# Shaping an antibody around a lysine

A lysine sits between a proline and a serine in a loop of our target, a ribonuclease UK114-like protein from Malacalcyonacea. The binder facing it is an antibody Fv.

Target sequence: MLVSKFTDSKHGEWYGYLNEKGELTHRFKGGPFKGCFHVPPAGPYSQAIVADRTIYVAGQIGLDPKDSKFVGEDIQSQTRQCLNNIKSILEAGESSLEKVVKVTVYLADINDYNEMNKVYSEFFHVAKPARVALEVANLPKSARVEIDAIGMVGDVIMDNAQANL

Starting design: VH: EVQLVESGGGVVQPGRSLRLSCAASGFEFEYAEMHWVRQAPGRGLEWVAVIINDNGIKHYVDSVKGRFTISRDNSKNTLYLQMNSLRAEDTAVYFCASTKDPDSNYLEYWGQGTLVTVSS VL: DIQMTQSPSSLSASVGDRVTITCRASQSISRSLNWYQQKPGKAPNLLIFAAKNLHSGVPSRFSGSGSGTEFTLTISSLQPEDFAAYYCLQMSGSTGTFGQGTRLEIK

This is the structural model for those sequences.
């Protein structure tokens, strides 16, 4: 298996696995996410990494991707922008909110949990990924909330969870 | 060992231009958000501008929008402030200031300032 | 557009006194407030970040409190070297607003 670098007009630079005949068998994105659509890199890490069929989205805070300002100081506005940023990154990685399997929610104040959860439920009412929510001492930029996600890329069979448990 | 050293201050007439520089050392400049903060004689501190990444996202206080341009050269670890159409109210000591890293929202490192005087 | 109102504008106190300086934000800023000390002719020095966290090397007599819209800086036992100007700084994301400042004079 050979890892090779690729470029296309939709996603910029990305990496893929090639078989012994040089045929593309898998795609993933590593390094800085080029041509990513409006959330700039915030440090020495990528917005997302795709490995095999899994996308790992870096923690997002409620910054507007166009100007790097908080969209609002309230928990509702920041949660909404976190989830919109995650959605955009997933779509750039050929995933979607419906393909998310794990979410971690970091709160600056656990008393924001209920208001955060109202907004969260707007985004994850169909796909209900495994989730943890916890309070932390400080968040980047003194954000009120930070959210990361792990999802699947490519075609995913969406089973009824009740049928499988 | 962290140093921020401003230069380029001086006396200029209203309507003229001046370019400030800030030489940085002793920290990871390329990951820092770089700021200008000014202080008029006998007055309080005023935040002026930020550049978040290399010639990318910039923000300004309203009173300088359209007249001042912040920029940086990561290969030279240098921050700049191009000040055009200077007014008497721009008279101040200009400080270069920096966050420690992209996750911080506080100004950790400060220069000692350079004086800009705008007068006839 | 977040406005910061700092009070008092000046304060006189004696060595050993407990001193409190207040900043109010026009809307909630959670914990995104920092405190600075500035001696005459010098650059500001960070005292407290994220409302409550003491910066490295700052004496333990300094403390910060608050969240939302009201924040305080407290000096529990004033020392002669604490004669300075004090400023709060709100930073939302990467942009900032200073309070007007408090001049602390020691009697």
């Amino acid at each position: 298996m050979l890892v090779s670098k690729f470029t296309d007009s939709k996603h910029g630079e990305w990496y893929g696995y090639l078989n012994e005949k040089g045929e593309l068998t898998h795609r993933f994105k590593g390094g800085p996410f080029k041509g990513c659509f409006h959330v700039p890199p915030a440090g020495p890490y990528s917005q997302a990494i795709v490995a095999d069929r899994t996308i790992y989205v870096a923690g997002q805070i409620g910054l507007d991707p166009k100007d790097s300002k908080f969209v609002g100081e309230d928990i509702q506005s920041q949660t909404r922008q976190c989830l919109n940023n995650i959605k955009s990154i997933l779509e750039a990685g050929e995933s979607s909110l419906e393909k998310v399997v794990k979410v971690t929610v970091y709160l600056a104040d656990i008393n924001d949990y209920n208001e955060m959860n109202k907004v969260y439920s707007e985004f994850f009412h169909v796909a209900k990924p495994a989730r943890v929510a916890l309070e932390v001492a400080n968040l980047p930029k003194s954000a009120r909330v930070e959210i990361d996600a792990i999802g699947m890329v490519g075609d995913v069979i969406m089973d009824n969870a009740q049928a499988n448990l | 060992e962290v140093q921020l050293v401003e230069s380029g201050g001086g006396v200029v007439q209203p309507g003229r231009s001046l370019r400030l520089s800030c030489a940085a050392s002793g920290f990871e400049f390329e990951y820092a958000e770089m700021h200008w903060v000014r202080q008029a004689p006998g007055r309080g501190l005023e935040w002026v501008a930020v550049i978040i990444n290399d010639n990318g996202i910039k923000h300004y206080v309203d009173s300088v929008k359209g007249r001042f341009t912040i920029s940086r050269d990561n290969s030279k670890n240098t921050l700049y402030l191009q000040m055009n159409s200077l007014r008497a109210e721009d008279t101040a000591v200009y400080f270069c200031a920096s966050t420690k890293d992209p996750d911080s929202n506080y100004l950790e490192y400060w220069g000692q300032g350079t004086l800009v005087t705008v007068s006839s | 557009d977040i406005q910061m109102t700092q009070s008092p504008s000046s304060l006189s106190a004696s060595v050993g006194d407990r001193v409190t300086i207040t900043c109010r934000a026009s809307q909630s800023i959670s914990r995104s407030l920092n405190w600075y000390q500035q001696k005459p002719g010098k650059a500001p020095n960070l005292l407290i970040f994220a409302a409550k966290n003491l910066h490295s090397g700052v004496p333990s007599r300094f403390s910060g409190s608050g969240s939302g819209t009201e924040f305080t800086l407290t000096i529990s036992s004033l020392q002669p070297e604490d004669f300075a100007a004090y400023y709060c700084l709100q930073m939302s994301g990467s942009t900032g607003t200073f309070g007007q400042g408090t001049r602390l004079e020691i009697k």

Every structure and binding outcome here is computed, with nothing measured. Binder residues carry H: or L: for the heavy or light chain, and target residues have no prefix. Numbering is sequential along each chain.

In the starting model, our first lead, that lysine, Lys141, forms a salt bridge with H:Glu33 and hydrogen bonds with the CDR-H3 loop. CDR-H2 rests against Asp67 and Lys69, while the light chain reaches Glu73, Ala108 and Arg144.

## 1. H:Pro102Glu/H:Asp103Phe/L:Ile29Phe

Problem: For binding, is this variant an improvement or a regression?

Solution: A predicted improvement, and it becomes the current lead. H:Phe103 keeps the backbone hydrogen bond to Lys141 and extends the packing from Pro140 to Asn138 and Leu139, a largely nonpolar patch suited to a ring. H:Glu102 adds contact with Gly43, and L:Phe29 settles against Glu73. Any of these replacements could contribute.

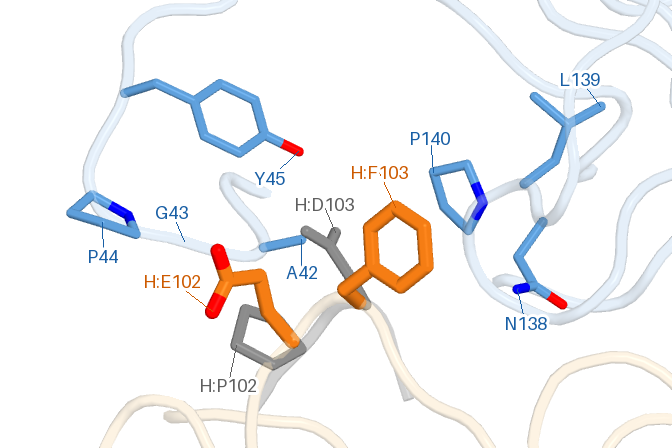
H:Pro102Glu/H:Asp103Phe near Ala42, Gly43 and Asn138 to Pro140, with old side chains gray, new ones orange and target residues blue. The close-ups each come from a single predicted structure, whose polar contacts are dashed; the discussion ignores those that don't recur across predictions.

## 2. H:Asn53Gln/H:Asn55Leu/L:Ser32Asn

Problem: Do these replacements help or hurt?

Solution: They hurt predicted binding and are dropped. H:Gln53 gains a hydrogen bond to the Ala42 backbone, H:Leu55 touches Pro40 as asparagine did, and L:Asn32 sits more snugly against Ser142. These contacts do not explain the decline.

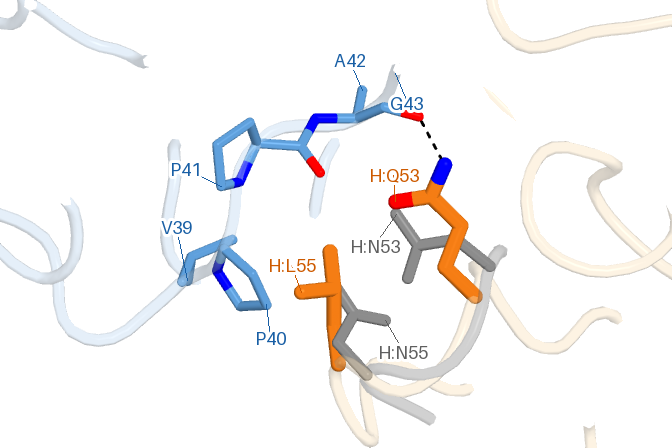
H:Asn53Gln/H:Asn55Leu beside Pro40, Pro41 and Ala42.

## 3. H:Asn105Trp

Problem: Is tryptophan at this CDR-H3 position harmful or helpful?

Solution: Harmful, according to the prediction, so asparagine stays. Tryptophan lies against Lys141 and Ser142 but loses the hydrogen bond to the Lys141 backbone. The small amide's bond seems worth more than the added bulk.

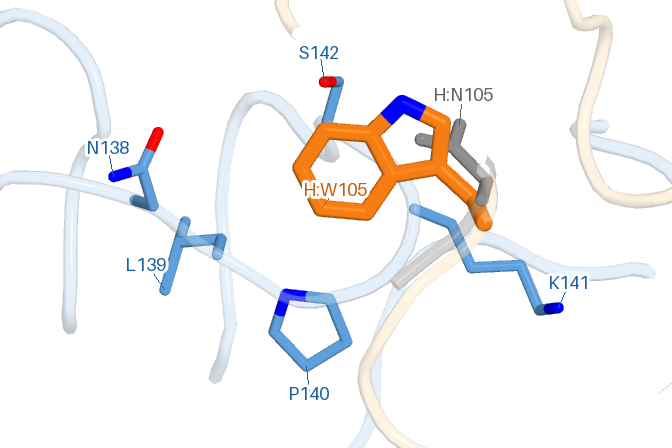
H:Asn105Trp beside Lys141 and Ser142.

## 4. H:Tyr31Glu/H:Phe103Gln/H:Asn105Tyr

Problem: Does this variant compromise recognition of the target?

Solution: Yes, modelled recognition suffers, and the current lead stands. In CDR-H1, H:Glu31 gives up tyrosine's packing against Gly43 and Pro44. H:Gln103 leaves Asn138 and Leu139 but bonds to the Ala42 backbone, while H:Tyr105 trades the Lys141 hydrogen bond for one to Asn138. The new polar contacts apparently cannot cover the losses.

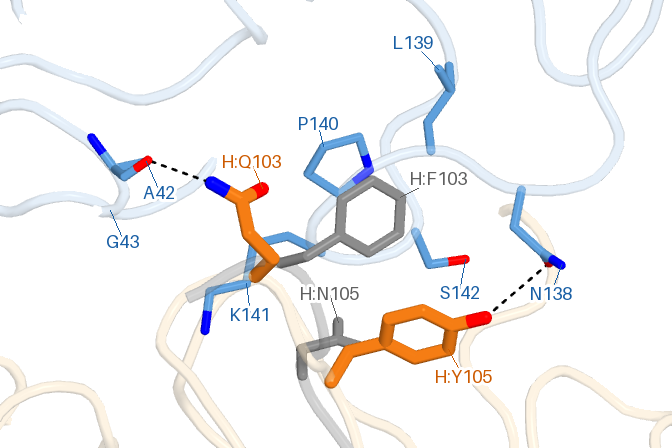
H:Phe103Gln/H:Asn105Tyr with Ala42 and Asn138 to Ser142.

## 5. H:Ser104Trp

Problem: Can this CDR-H3 replacement be regarded as beneficial for engaging the target?

Solution: Yes, it is predicted to be beneficial and joins the current lead. The backbone hydrogen bond to Lys141 survives, and the broad indole reaches Asn138, which serine did not. That extra packing plausibly explains the gain.

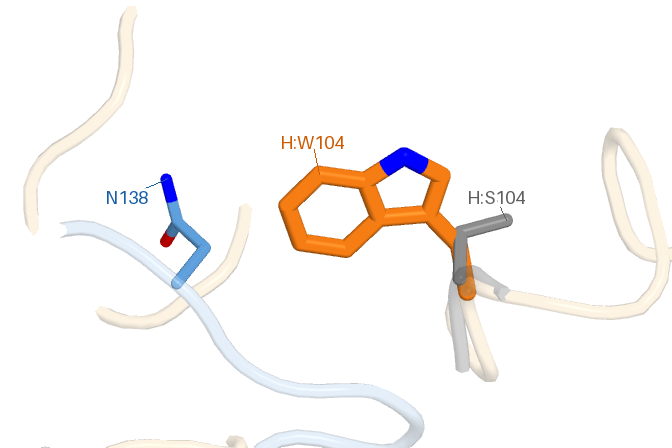
H:Ser104Trp next to Asn138.

## 6. H:Glu33Asp/H:Asn53Gly/L:Gly93Ala

Problem: Does this combination loosen the binder's hold?

Solution: No, the computed hold becomes firmer, and all three replacements carry forward. In CDR-L3, alanine's methyl group meets Phe70, which glycine only grazed. The shorter H:Asp33 preserves the Lys141 salt bridge. H:Gly53, like its predecessor, makes no lasting contact, but its flexibility may let CDR-H2 settle: H:Asp54 now touches Ala42, and H:Asn55 bonds to Ser68. The credit cannot be divided.

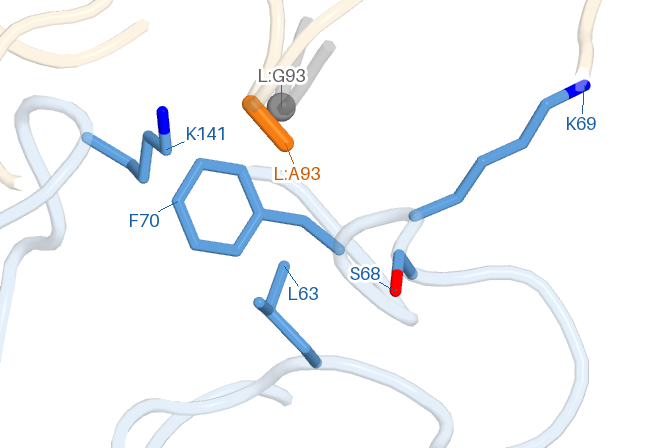
L:Gly93Ala near Leu63, Phe70 and Lys141.

## 7. L:Thr95Asp

Problem: Is an acid here in CDR-L3 an improvement or a regression?

Solution: Neither; predicted binding is on par, and threonine stays. Aspartate forms a salt bridge with Lys69 where threonine had no stable contact, but H:His59 loses its packing against Asp67. The effects may cancel, or the bridge may barely repay the cost of shedding water.

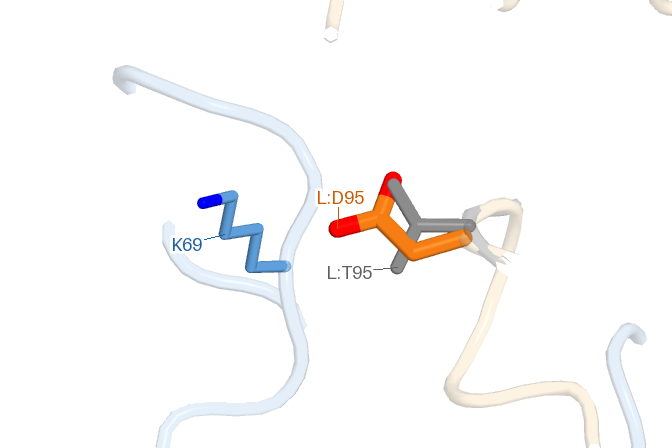
L:Thr95Asp next to Lys69.

## 8. H:Phe103Ile/L:Ser28Arg/L:Arg31Tyr

Problem: Does this set help or hurt?

Solution: It hurts predicted binding badly and is discarded. H:Ile103 keeps Pro140 but loses Asn138 and Leu139, and its neighbours lose their backbone bonds to Lys141. In CDR-L1, L:Arg28 exchanges a hydrogen bond to Arg144 for a probably repulsive meeting of positive charges, and L:Tyr31 drops the lead's bond to the Ala137 backbone. The damage may well be shared.

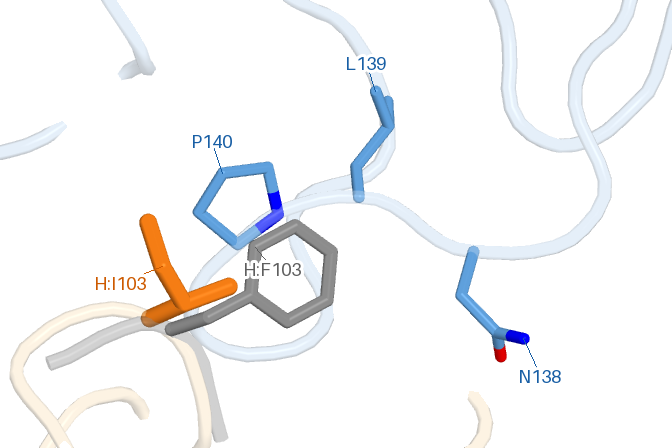
H:Phe103Ile facing Asn138, Leu139 and Pro140.

## 9. H:Asp54Glu

Problem: Is a longer acid in CDR-H2 harmful or helpful?

Solution: Neither, the prediction suggests, so aspartate remains. Glutamate gives up the hydrogen bond to the Ala42 backbone while spreading its packing from Ala42 to Pro41 and Gly43. It looks like an even trade.

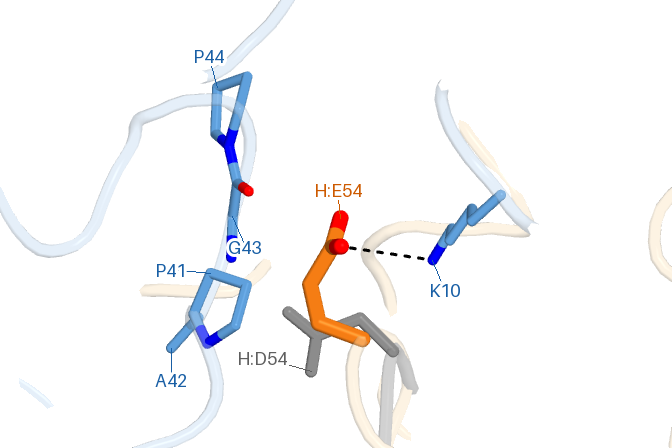
H:Asp54Glu alongside Pro41, Ala42 and Gly43.

## 10. H:Ile52Tyr/H:Ile57Thr/L:Ser92Gly

Problem: Do these replacements compromise recognition?

Solution: Yes, predicted recognition weakens, and none is kept. H:Tyr52 and H:Thr57 both gain packing against Ser68. However, L:Gly92 lacks the hydroxyl that bonded to Glu73, and H:Trp104 loses its backbone bond to Lys141. Those losses may outweigh the closer fit of CDR-H2.

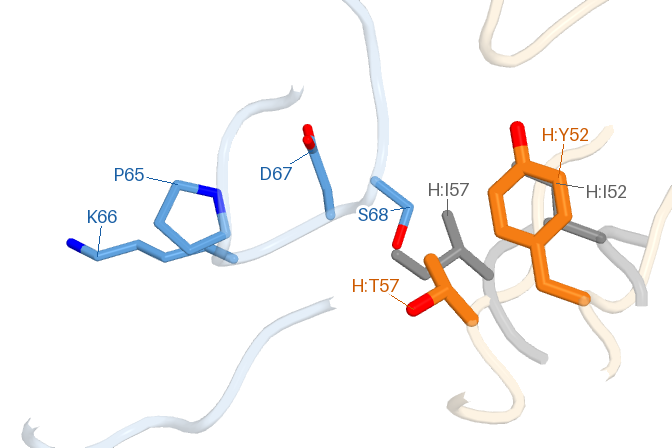
H:Ile52Tyr/H:Ile57Thr near Asp67 and Ser68.

## 11. H:Asp54Pro/H:Trp104Ser/L:Arg31Lys

Problem: Does this variant benefit engagement of the target?

Solution: No, it is inconsequential in the model, and the current lead stays. H:Pro54 loses the Ala42 hydrogen bond but adds contact with Gly43, and L:Lys31 preserves the bond to Ala137. H:Ser104 gives up Asn138, while H:Asn105 gains a bond to Ser142. Since tryptophan helped on its own, the other changes may be compensating for its removal.

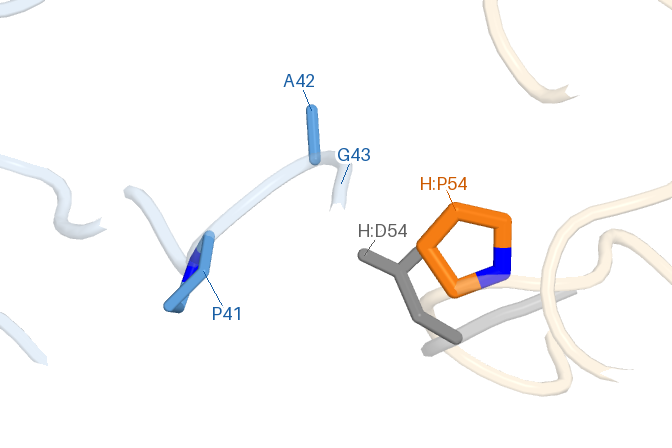
H:Asp54Pro beside Pro41, Ala42 and Gly43.

## 12. H:Phe103Asp

Problem: Does restoring the original aspartate reduce the binder's hold?

Solution: Yes, the predicted hold is greatly reduced, so phenylalanine stays. Aspartate retains the backbone bond to Lys141 but none of the packing against Asn138, Leu139 and Pro140. H:Trp104 also loses its Lys141 bond, although L:Ser94 gains one. This lone replacement suggests that the patch suits a broad nonpolar ring far better than a small charged group.

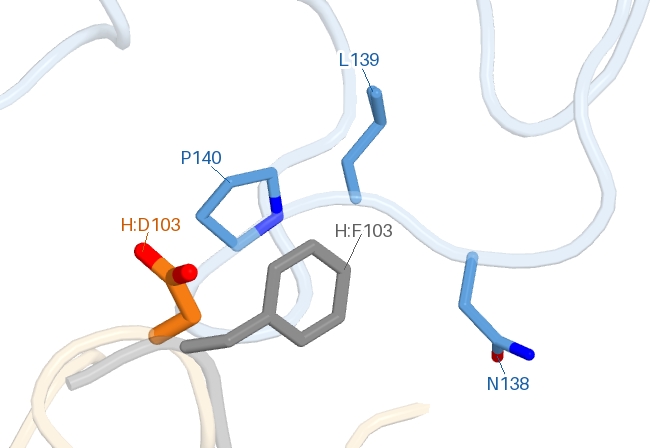
H:Phe103Asp with Asn138, Leu139 and Pro140.

## 13. H:Glu102Tyr/H:Trp104Gln/L:Ser30Gln

Problem: Is this an improvement or a regression from the current lead?

Solution: A computed regression, so it is set aside. H:Tyr102 reaches Pro44 and Tyr45 but loses Gly43 and its backbone bond to Lys141. H:Gln104 leaves Asn138. L:Gln30 adds packing and swaps a bond to the Ser142 backbone for one to Arg144. A looser CDR-H3 grip on the lysine's loop is one possible cause.

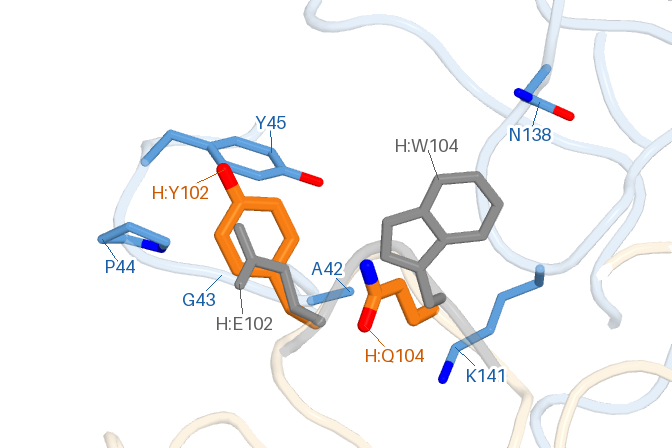
H:Glu102Tyr/H:Trp104Gln near Pro44, Tyr45, Asn138 and Lys141.

## 14. H:Tyr31Asn/H:Phe103Ile/H:Trp104Gly

Problem: Does replacing these aromatic residues help or hurt?

Solution: It hurts severely in the prediction, and the rings stay. H:Asn31 no longer reaches Gly43 or Pro44, H:Ile103 packs against Pro140 alone, and H:Gly104 loses both Asn138 and Lys141. Removing so much surface probably leaves the heavy chain poorly seated, despite a new bond from L:Ser94 to Lys141.

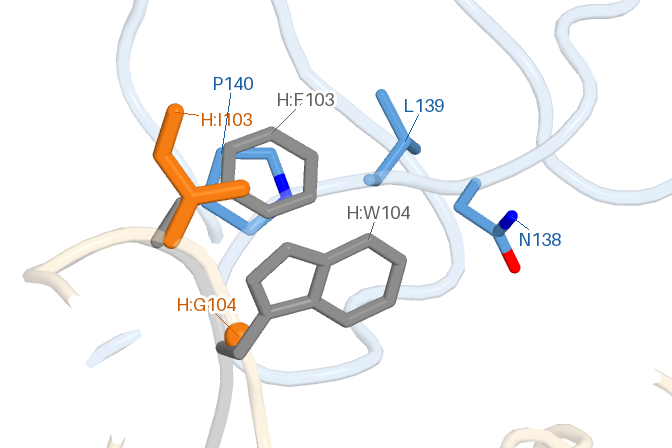
H:Phe103Ile/H:Trp104Gly opposite Asn138, Leu139 and Pro140.

## 15. H:Phe103Thr/L:Ser32Gly/L:Ser94Asp

Problem: Is this combination harmful or helpful?

Solution: Harmful, as modelled, leaving the current lead unchanged. L:Asp94 gains a salt bridge with Lys141, and L:Gly32 skims Ser142 as serine did. H:Thr103 loses Asn138 and Leu139, while heavy-chain packing against Ala42 and Gly43 thins. Contacts shift in both directions elsewhere, so the missing ring is only a likely contributor.

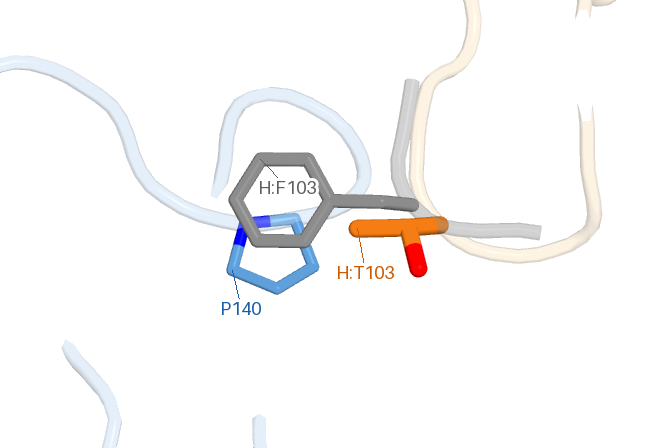
H:Phe103Thr beside Pro140, with the old binder laid onto the new pose.

## 16. H:Tyr31Asn/H:Phe103Met/L:Ser30Glu

Problem: Is recognition compromised in this variant?

Solution: Yes, it is expected to weaken, and the variant is not kept. H:Met103 preserves packing against Leu139 and Pro140 but misses Asn138, H:Asn31 leaves Gly43 and Pro44, and H:Glu102 loses its Lys141 bond. L:Glu30 exchanges the Ser142 hydrogen bond for extra packing and a salt bridge with Arg144, apparently too little to compensate.

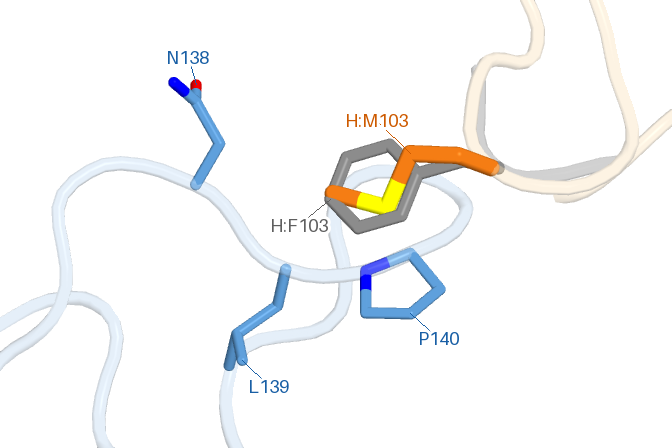
H:Phe103Met near Asn138, Leu139 and Pro140.

## What this target wants

The best design is variant 6, predicted to bind far better than the start. It carries H:Glu33Asp/H:Asn53Gly/H:Pro102Glu/H:Asp103Phe/H:Ser104Trp and L:Ile29Phe/L:Gly93Ala.

Final design: VH: EVQLVESGGGVVQPGRSLRLSCAASGFEFEYADMHWVRQAPGRGLEWVAVIIGDNGIKHYVDSVKGRFTISRDNSKNTLYLQMNSLRAEDTAVYFCASTKDEFWNYLEYWGQGTLVTVSS VL: DIQMTQSPSSLSASVGDRVTITCRASQSFSRSLNWYQQKPGKAPNLLIFAAKNLHSGVPSRFSGSGSGTEFTLTISSLQPEDFAAYYCLQMSASTGTFGQGTRLEIK

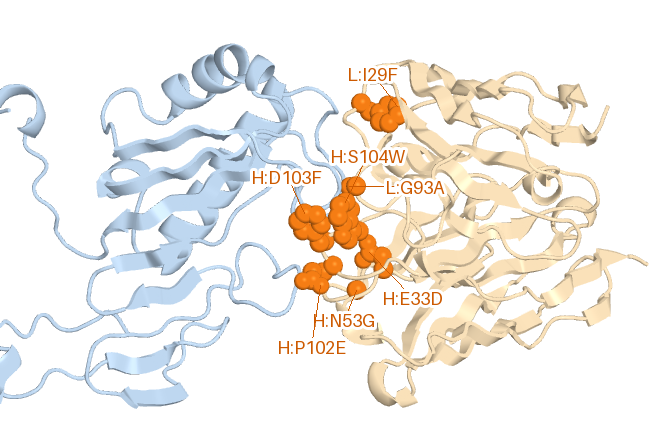
The final complex, with the target pale blue, the binder pale orange and side chains that differ from the start shown as orange spheres.

The predictions favor surrounding Lys141 with polar partners and covering the stretch just before it with rings. H:Asp33 supplies the opposite charge, while the CDR-H3 backbone and the small amide of H:Asn105 supply hydrogen bonds. H:Phe103 covers Asn138 to Pro140, and every variant replacing it fares worse. H:Trp104 adds useful packing, though one combination manages without it.

Around that core, the favored design has an aromatic H:Tyr31 against Gly43 and Pro44, a small nonpolar L:Ala93 against Phe70, and hydroxyls at L:Ser28 and L:Ser92 for Arg144 and Glu73, respectively. These preferences are less certain, since those positions change only alongside others.

The predictions argue against aspartate in place of H:Phe103, bulky rings in place of H:Asn105 and, more tentatively, positive charge beside Arg144. Variants with extra salt bridges bring no computed gain, so preserving the packing and hydrogen bonds along the lysine's loop comes first.